The starting design is a helical minibinder of 86 residues, modelled against a DUF2089 domain-containing protein from a Verrucomicrobiota bacterium. All structures and binding outcomes here are computed, and none comes from experiment.

Target sequence, possibly one domain of the protein: MSENASRWTDLLGEDELGFVKQFLLVSGSLKDLAGRYGVSYPTVRLRLDRLIQKIEVFERFHDRSETERKLRAFYAEGRLLDDVFKSLMNTARKEHK

Starting binder sequence: SRLEAEVAILPPAERRRVLEAALRQNRRTFREVMRILRRFRRKAGGQRARELDEDTGVVREGFARRRRLIERLLREARAAEAEEAQ

Predicted starting complex, target first:
């Protein structure tokens, strides 16, 4: 039927898109990226890992409701405790039909 | 906790900054989630409305628990940062 029109880039904010751009400009060098942002290597690694997990949610669950995708993205970004995520997903599924 | 593990390897000043952002993000996420739950609640009646009110309470408490965790980690990061300055 109709395709999901959302692309993963459409779901990222300006700061997230800027980070992806900088990552590409340094050819994936996290050391150089840390230098560009004036932070430690583990700090840019954390940002990158969280962004990768968020992108994977959009790719993996593109056929799910917008509410479910949003909640899964929150969880992937570490914004929800496990029990809160479980409760919200149960609730969202009941309301989605 | 996942947040605790993620920040444990950061230098104290950066750990503090990440946790300060996490605290702001926790407030923003709470507001977004409550907007979703209010939308569900508006459609509900009877038994379903009571169930949603209970679920909302669980969610509220969950965000409060996360806020307290972030606040504890932030106090620890600030103490570690102050100790580095000595």
């Amino acid at each position: 039927m109709s395709e999901n029109a959302s692309r993963w880039t459409d779901l990222l904010g300006e700061d997230e898109l800027g980070f992806v751009k900088q990552f590409l400009l340094v050819s994936g060098s996290l050391k150089d990226l840390a230098g560009r942002y004036g932070v430690s290597y583990p700090t840019v690694r954390l940002r990158l890992d969280r962004l990768i997990q968020k992108i994977e949610v959009f790719e993996r669950f593109h056929d799910r409701s917008e509410t479910e995708r949003k909640l899964r993205a929150f969880y992937a970004e570490g914004r929800l405790l496990d029990d809160v995520f479980k409760s919200l997903m149960n609730t969202a599924r009941k309301e989605h039909k | 906790s996942r947040l605790e593990a993620e920040v444990a390897i950061l230098p104290p000043a950066e750990r503090r900054r990440v946790l300060e952002a996490a605290l702001r993000q926790n407030r923003r996420t709470f507001r977004e989630v409550m907007r979703i739950l209010r939308r569900f609640r508006r459609k509900a009646g009877g038994q379903r409305a009571r169930e949603l009110d209970e679920d909302t309470g669980v969610v509220r408490e969950g965000f409060a628990r996360r806020r307290r965790l972030i606040e504890r980690l932030l106090r620890e990061a600030r103490a570690a940062e102050a100790e580095e300055a000595q």

The binder's first helix, the following loop and the start of its second helix lie against the target around Val39 to Gln53, with binder Arg2 also reaching the backbone of target Tyr75 and Ala76. The rest of the second helix and the third cover the target from Thr67 to Glu95, where the hydrophobic Phe74, Leu80, Leu81 and Leu88 sit among polar and charged residues. Each round edits the current lead, initially this design, and is compared with it.

Round 1 makes Arg65Gln, and the predicted binding is far looser than the lead's. Binder Arg65, on the third helix, packs against target Leu81 and forms a salt bridge with Asp83. Glutamine is shorter and neutral, so it cannot keep that charge pairing, which may explain why the variant has no reliable pose.

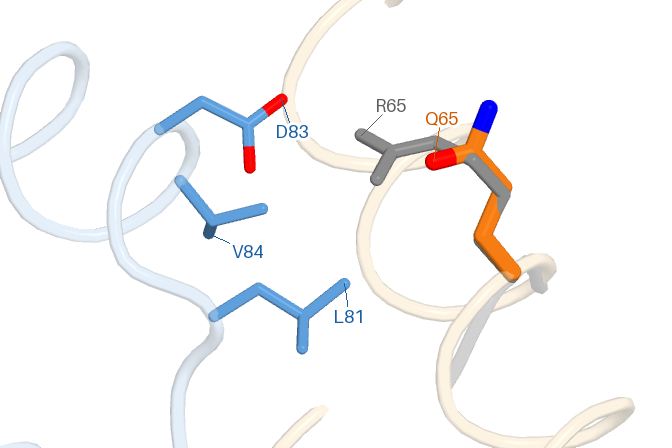
Arg65Gln, laid onto the earlier design's pose near target Leu81, Asp83 and Val84, with the old side chain gray, the new one orange and target residues blue. In every panel, a dashed line is a polar contact in that particular model; the text counts only contacts that most of the models share.

If Arg39Ile, the round 2 edit, is made, the binder is expected to bind much worse. Arg39, on the binder's second helix, hydrogen-bonds to target Thr67, and the isoleucine variant cannot be placed with confidence. A branched hydrophobic side chain may suit this spot poorly, although that does not show that the hydrogen bond itself is needed.

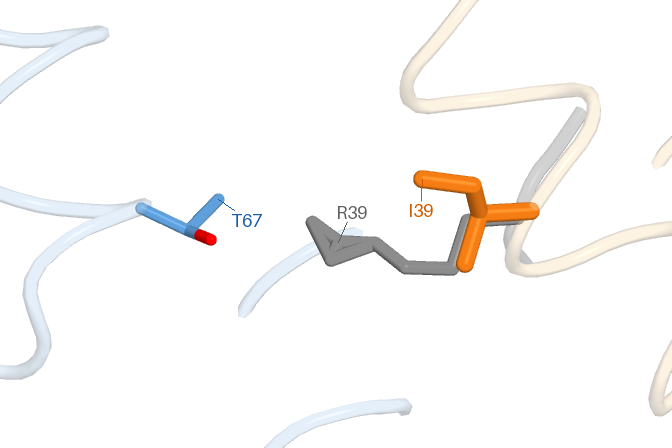
Arg39Ile beside target Thr67, laid onto the earlier design's pose.

In round 3, Thr29Gln/Val59Ala appears highly detrimental to predicted binding. Binder Thr29 packs on target Phe74 and hydrogen-bonds to Arg79, while binder Val59 rests on target Leu88. Glutamine moves the polar group farther out, and alanine offers less hydrophobic surface. Either could account for the uncertain pose.

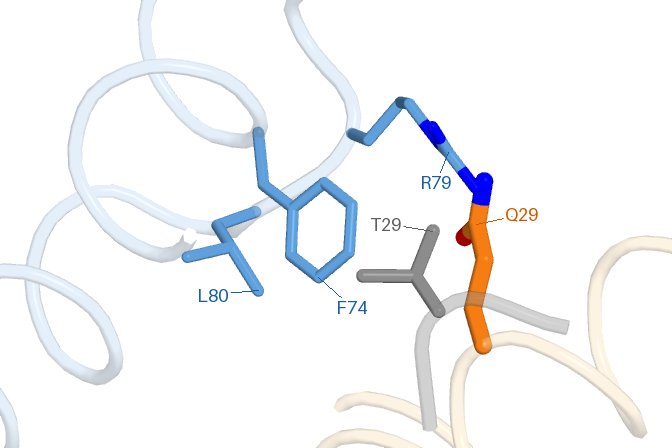
Thr29Gln with target Phe74, Arg79 and Leu80.

Round 4 makes Arg39Gln/Phe40Gln, and the computed outcome is a large gain in binding. Binder Gln39 gives up the hydrogen bond to target Thr67 and has no steady contact. Binder Phe40 lay against target Thr91, Ala92 and Glu95, whereas Gln40 packs on Glu95 and hydrogen-bonds to it. An amide plausibly suits that carboxylate better than an aromatic ring does.

Nearby, binder Arg48 gains a hydrogen bond to the backbone of target Thr91 and loses a close like-charge approach to Lys94. Binder Glu32 now packs on target Lys70, and binder Arg2 trades its backbone bond at target Tyr75 for packing on Gly78. Neither edit can be credited alone, and both carry forward in the new lead.

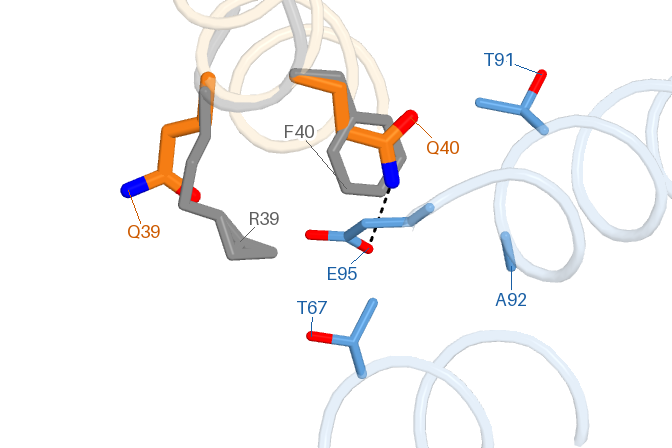
Arg39Gln/Phe40Gln with target Thr67, Thr91, Ala92 and Glu95.

For round 5, modelling suggests that Phe63Tyr costs the binder much of its affinity. Phe63, on the binder's third helix, packs against target Leu80. Tyrosine adds only a hydroxyl, yet no dependable pose emerges. The site may have little room or no partner for a polar group at the ring's tip.

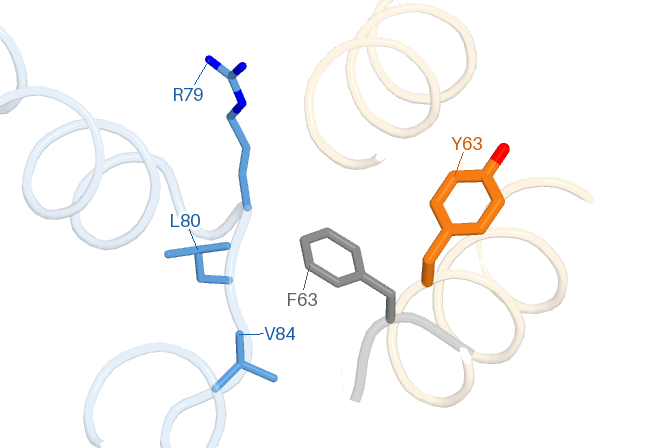
Phe63Tyr with target Arg79, Leu80 and Val84.

Round 6 tests Asp55Gly/Phe63Trp, and the binder is predicted to be far looser than the current lead. In the lead, binder Asp55 hydrogen-bonds to target Ser87 and Thr91. Glycine removes that side chain and tends to destabilize helices, while tryptophan puts a larger ring where the binder meets target Leu80. The pose is unresolved, and the two effects cannot be separated.

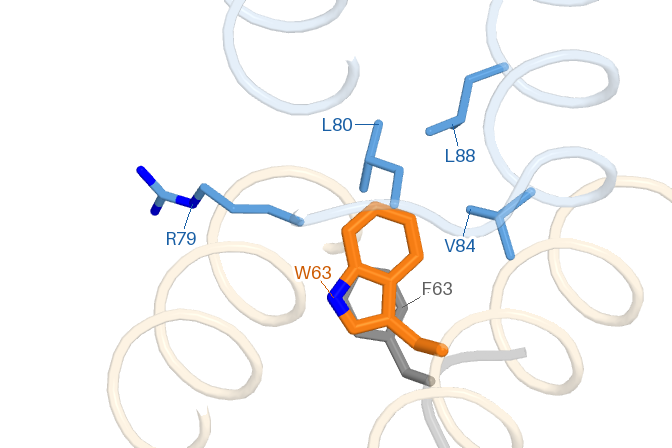
Phe63Trp, laid onto the earlier design's pose near target Arg79, Leu80, Val84 and Leu88.

With Gln25Arg/Asp55Ile in round 7, the binder is expected to bind much worse. Binder Gln25 packs on target Arg79, so arginine here could bring positive charges together. Isoleucine at binder position 55 cannot hydrogen-bond to the hydroxyls of target Ser87 and Thr91. Both are plausible penalties, but the variant gives no trustworthy pose in which to check them.

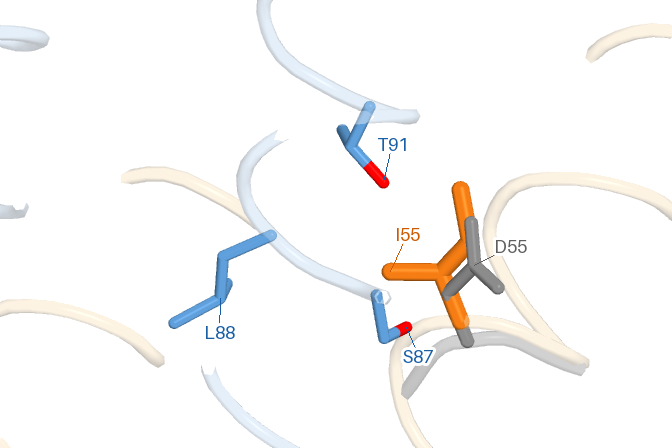
Asp55Ile, laid onto the earlier design's pose near target Ser87, Leu88 and Thr91.

Arg2Ser, in round 8, appears strongly detrimental in the prediction. From the first helix, binder Arg2 hydrogen-bonds to target Gln53 and the backbone of Ala76, and packs on Gly78. Serine is probably too short to link these two stretches of the target, and the model no longer settles on a binding position.

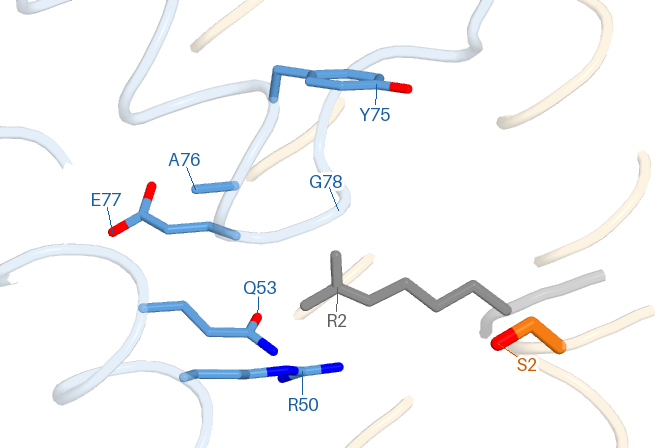
Arg2Ser, laid onto the earlier design's pose near target Arg50, Gln53 and Tyr75 to Gly78.

The predicted outcome of Phe63Leu in round 9 is a large loss of binding. Where phenylalanine packed on target Leu80, binder Leu63 only grazes Arg79, Leu80 and Val84. Binder Arg2 also loses its packing on target Gly78. Together with the tyrosine result, this suggests that the site needs the size and shape of phenylalanine as well as its hydrophobicity.

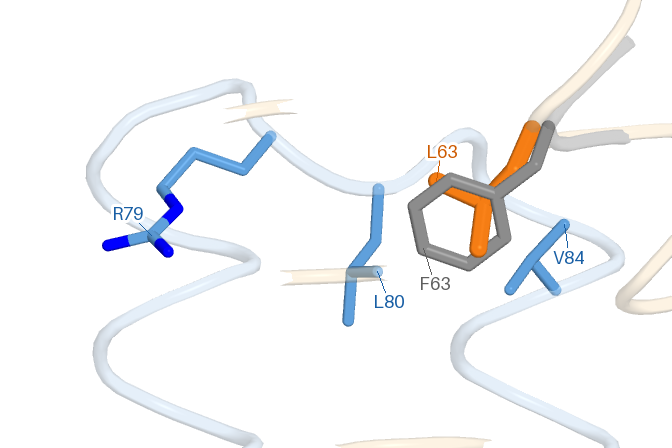
Phe63Leu with target Arg79, Leu80 and Val84.

In round 10, modelling indicates that Arg66Glu sharply lowers affinity. Binder Arg66 hydrogen-bonds to the backbone of target Gly78 and lies along Arg79 and Leu81 in the same loop. Glutamate might seem a good partner for Arg79, but it is shorter and cannot donate a hydrogen bond to a backbone carbonyl. That may be why its pose is uncertain.

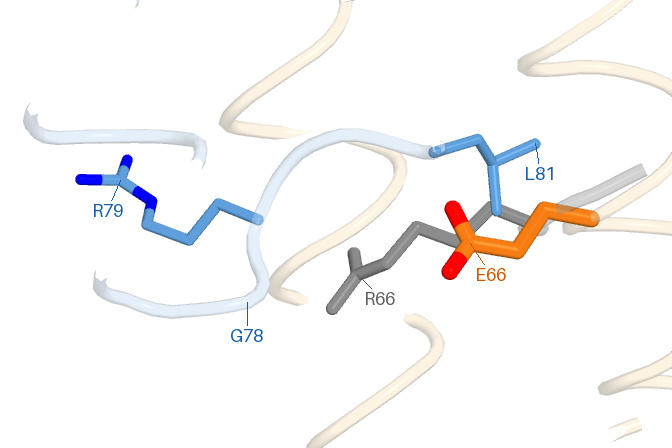
Arg66Glu with target Gly78, Arg79 and Leu81.

Round 11 makes Glu14Thr, and the computed binding is far looser than the current lead's. Glu14, early in the binder's second helix, packs on target Val39 and Ser40 and hydrogen-bonds to the Ser40 backbone and to Ser40 and Thr43. Threonine probably lacks the reach and charge to hold this network, and no convincing pose is found.

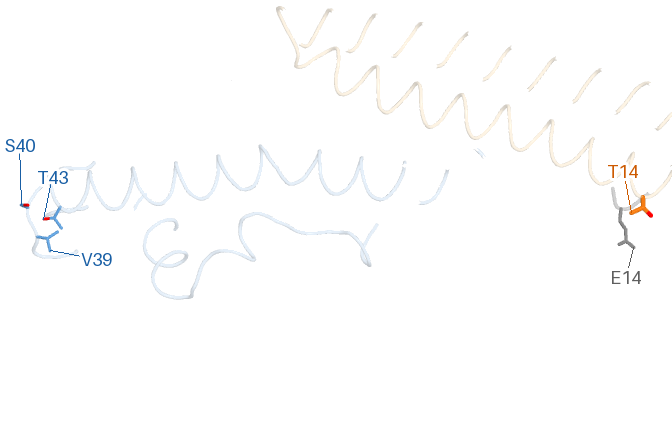
Glu14Thr with target Val39, Ser40 and Thr43.

If Gln25Trp is made, as in round 12, the binder is predicted to bind much worse. This replaces the flexible binder side chain against target Arg79 with a rigid, bulky one. Tryptophan can stack on arginine, but this variant has no reliable placement. Crowding is possible, though the contacts do not establish a cause.

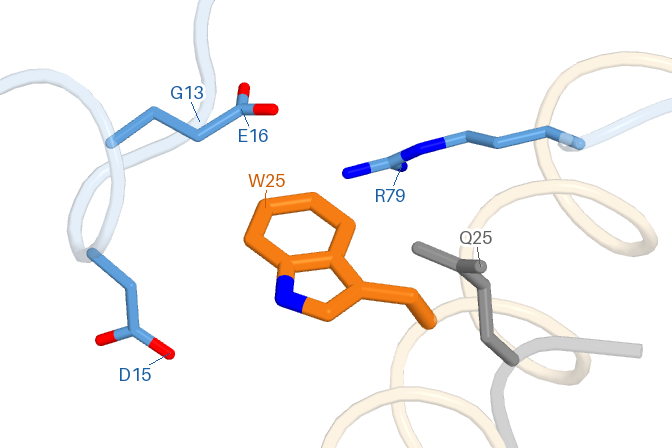
Gln25Trp with target Gly13, Asp15, Glu16 and Arg79.

In round 13, Arg65Asp appears highly detrimental to modelled binding. Aspartate would put a negative charge where binder Arg65 pairs with target Asp83, and offers little chain to lay against Leu81. As with glutamine, the pose is undetermined, which supports a need for a long, positive side chain here.

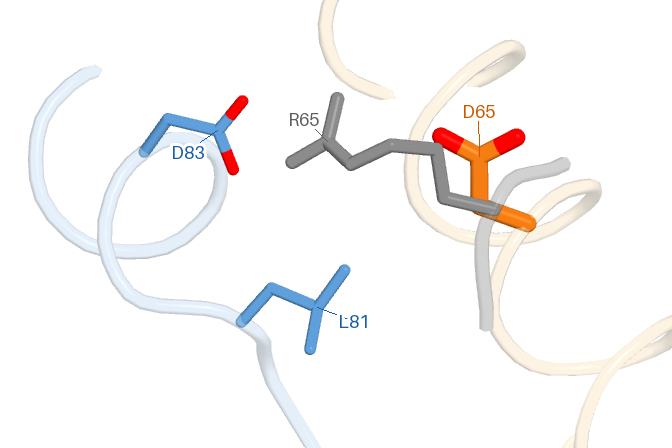
Arg65Asp with target Leu81 and Asp83.

Round 14 makes Asp55Asn, and the predicted outcome is a gain in binding. Binder Asn55 keeps the hydrogen bonds to target Ser87 and Thr91, adds one to the Ser87 backbone, and packs on that residue. Asparagine is nearly the same size as aspartate but can donate hydrogen bonds as well as accept them, which likely explains the closer fit. The edit joins Arg39Gln/Phe40Gln in the current lead.

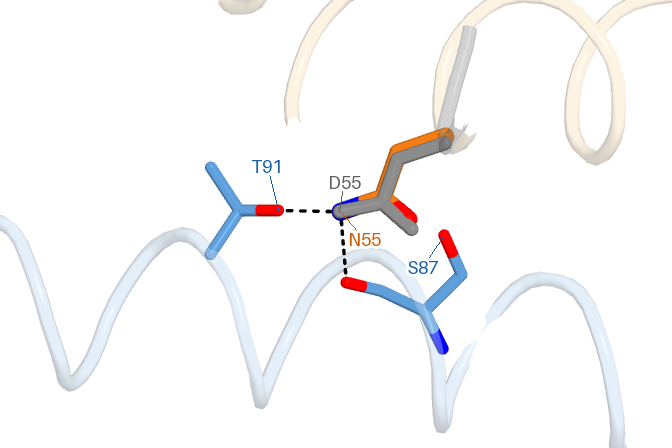
Asp55Asn with target Ser87 and Thr91.

For round 15, modelling suggests that the binder retains about the same affinity upon Gln40Thr. Binder Thr40 has no steady contact, so the hydrogen bond and packing with target Glu95 are lost. Binder Lys43 also loses its salt bridge to Glu95, and binder Arg48 its packing on target Lys94, while binder Val59 gains packing on target Val84. The Gln40 contact therefore seems dispensable, but with no clear gain the lead keeps glutamine.

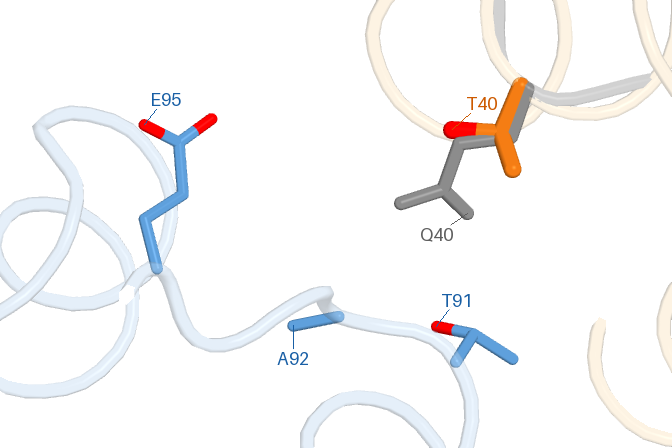
Gln40Thr with target Thr91, Ala92 and Glu95.

Round 16 tests Pro11Ser/Gln40Met, and the binder is predicted to be looser than the current lead. Binder Pro11 packed on target Ser40, whereas Ser11 makes no lasting contact. Binder Met40 packs on target Ala92 and Glu95 without the hydrogen bond. Binder Val59 gains target Val84, but binder Glu14 loses its packing on target Val39, and binder Asn55 and Val58 theirs on target Ser87. A more flexible loop or a hydrophobic residue at position 40 could be responsible.

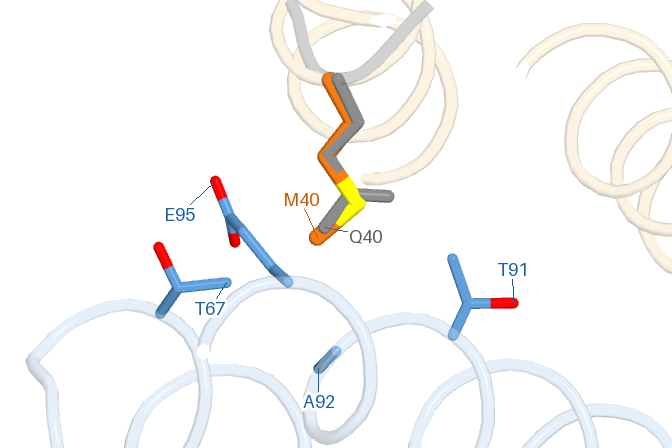
Gln40Met with target Thr67, Thr91, Ala92 and Glu95.

With Ile36Asn/Arg66Gln in round 17, the binder is expected to bind much worse. Binder Ile36 packs on target Thr67 and Leu71, a contact that polar asparagine would suit poorly. Glutamine at binder position 66 can donate a hydrogen bond but may fall short of the target Gly78 backbone. No pose is well supported, and neither edit is isolated.

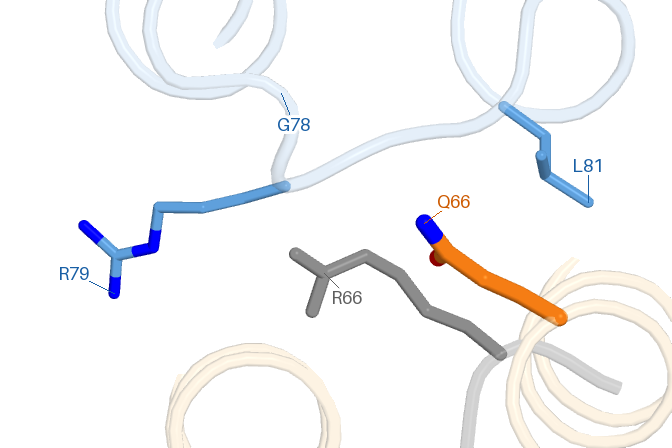
Arg66Gln with target Gly78, Arg79 and Leu81.

The best design overall carries Arg39Gln/Phe40Gln/Asp55Asn. It is predicted to bind far better than the start, with a confidently modelled interface.

Final binder sequence: SRLEAEVAILPPAERRRVLEAALRQNRRTFREVMRILRQQRRKAGGQRARELDENTGVVREGFARRRRLIERLLREARAAEAEEAQ

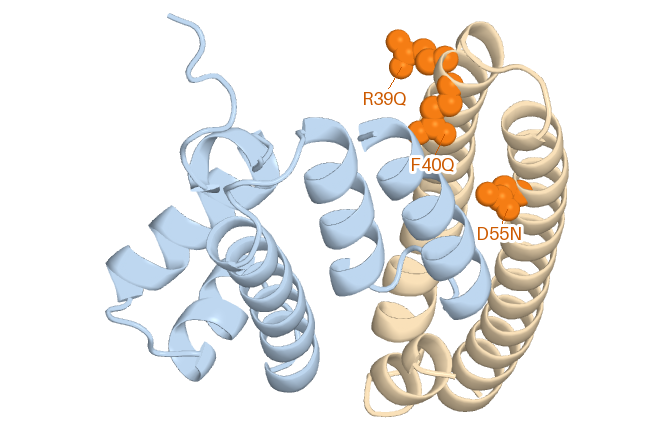
The final complex, with the target pale blue, the binder pale orange and the side chains that differ from the start as orange spheres.

Against this target, the predictions favor long polar side chains at several anchors. These are binder Arg2 reaching target Gln53 and Ala76, binder Glu14 at target Ser40 and Thr43, binder Arg65 paired with target Asp83, and binder Arg66 on the target loop at Gly78. They favor phenylalanine at binder position 63 against target Leu80, and glutamine at position 25 beside target Arg79. Binder Pro11, Thr29, Ile36 and Val59 also seem worth keeping, although each was changed only as part of a pair.

Along the target's last helix, the predictions favor neutral polar residues: asparagine at binder position 55 for target Ser87 and Thr91, and glutamine or threonine at binder position 40 near target Glu95, with glutamine at binder position 39. They disfavor shortening the anchors or reversing their charge, tyrosine or leucine at position 63, tryptophan at 25 and isoleucine at 39.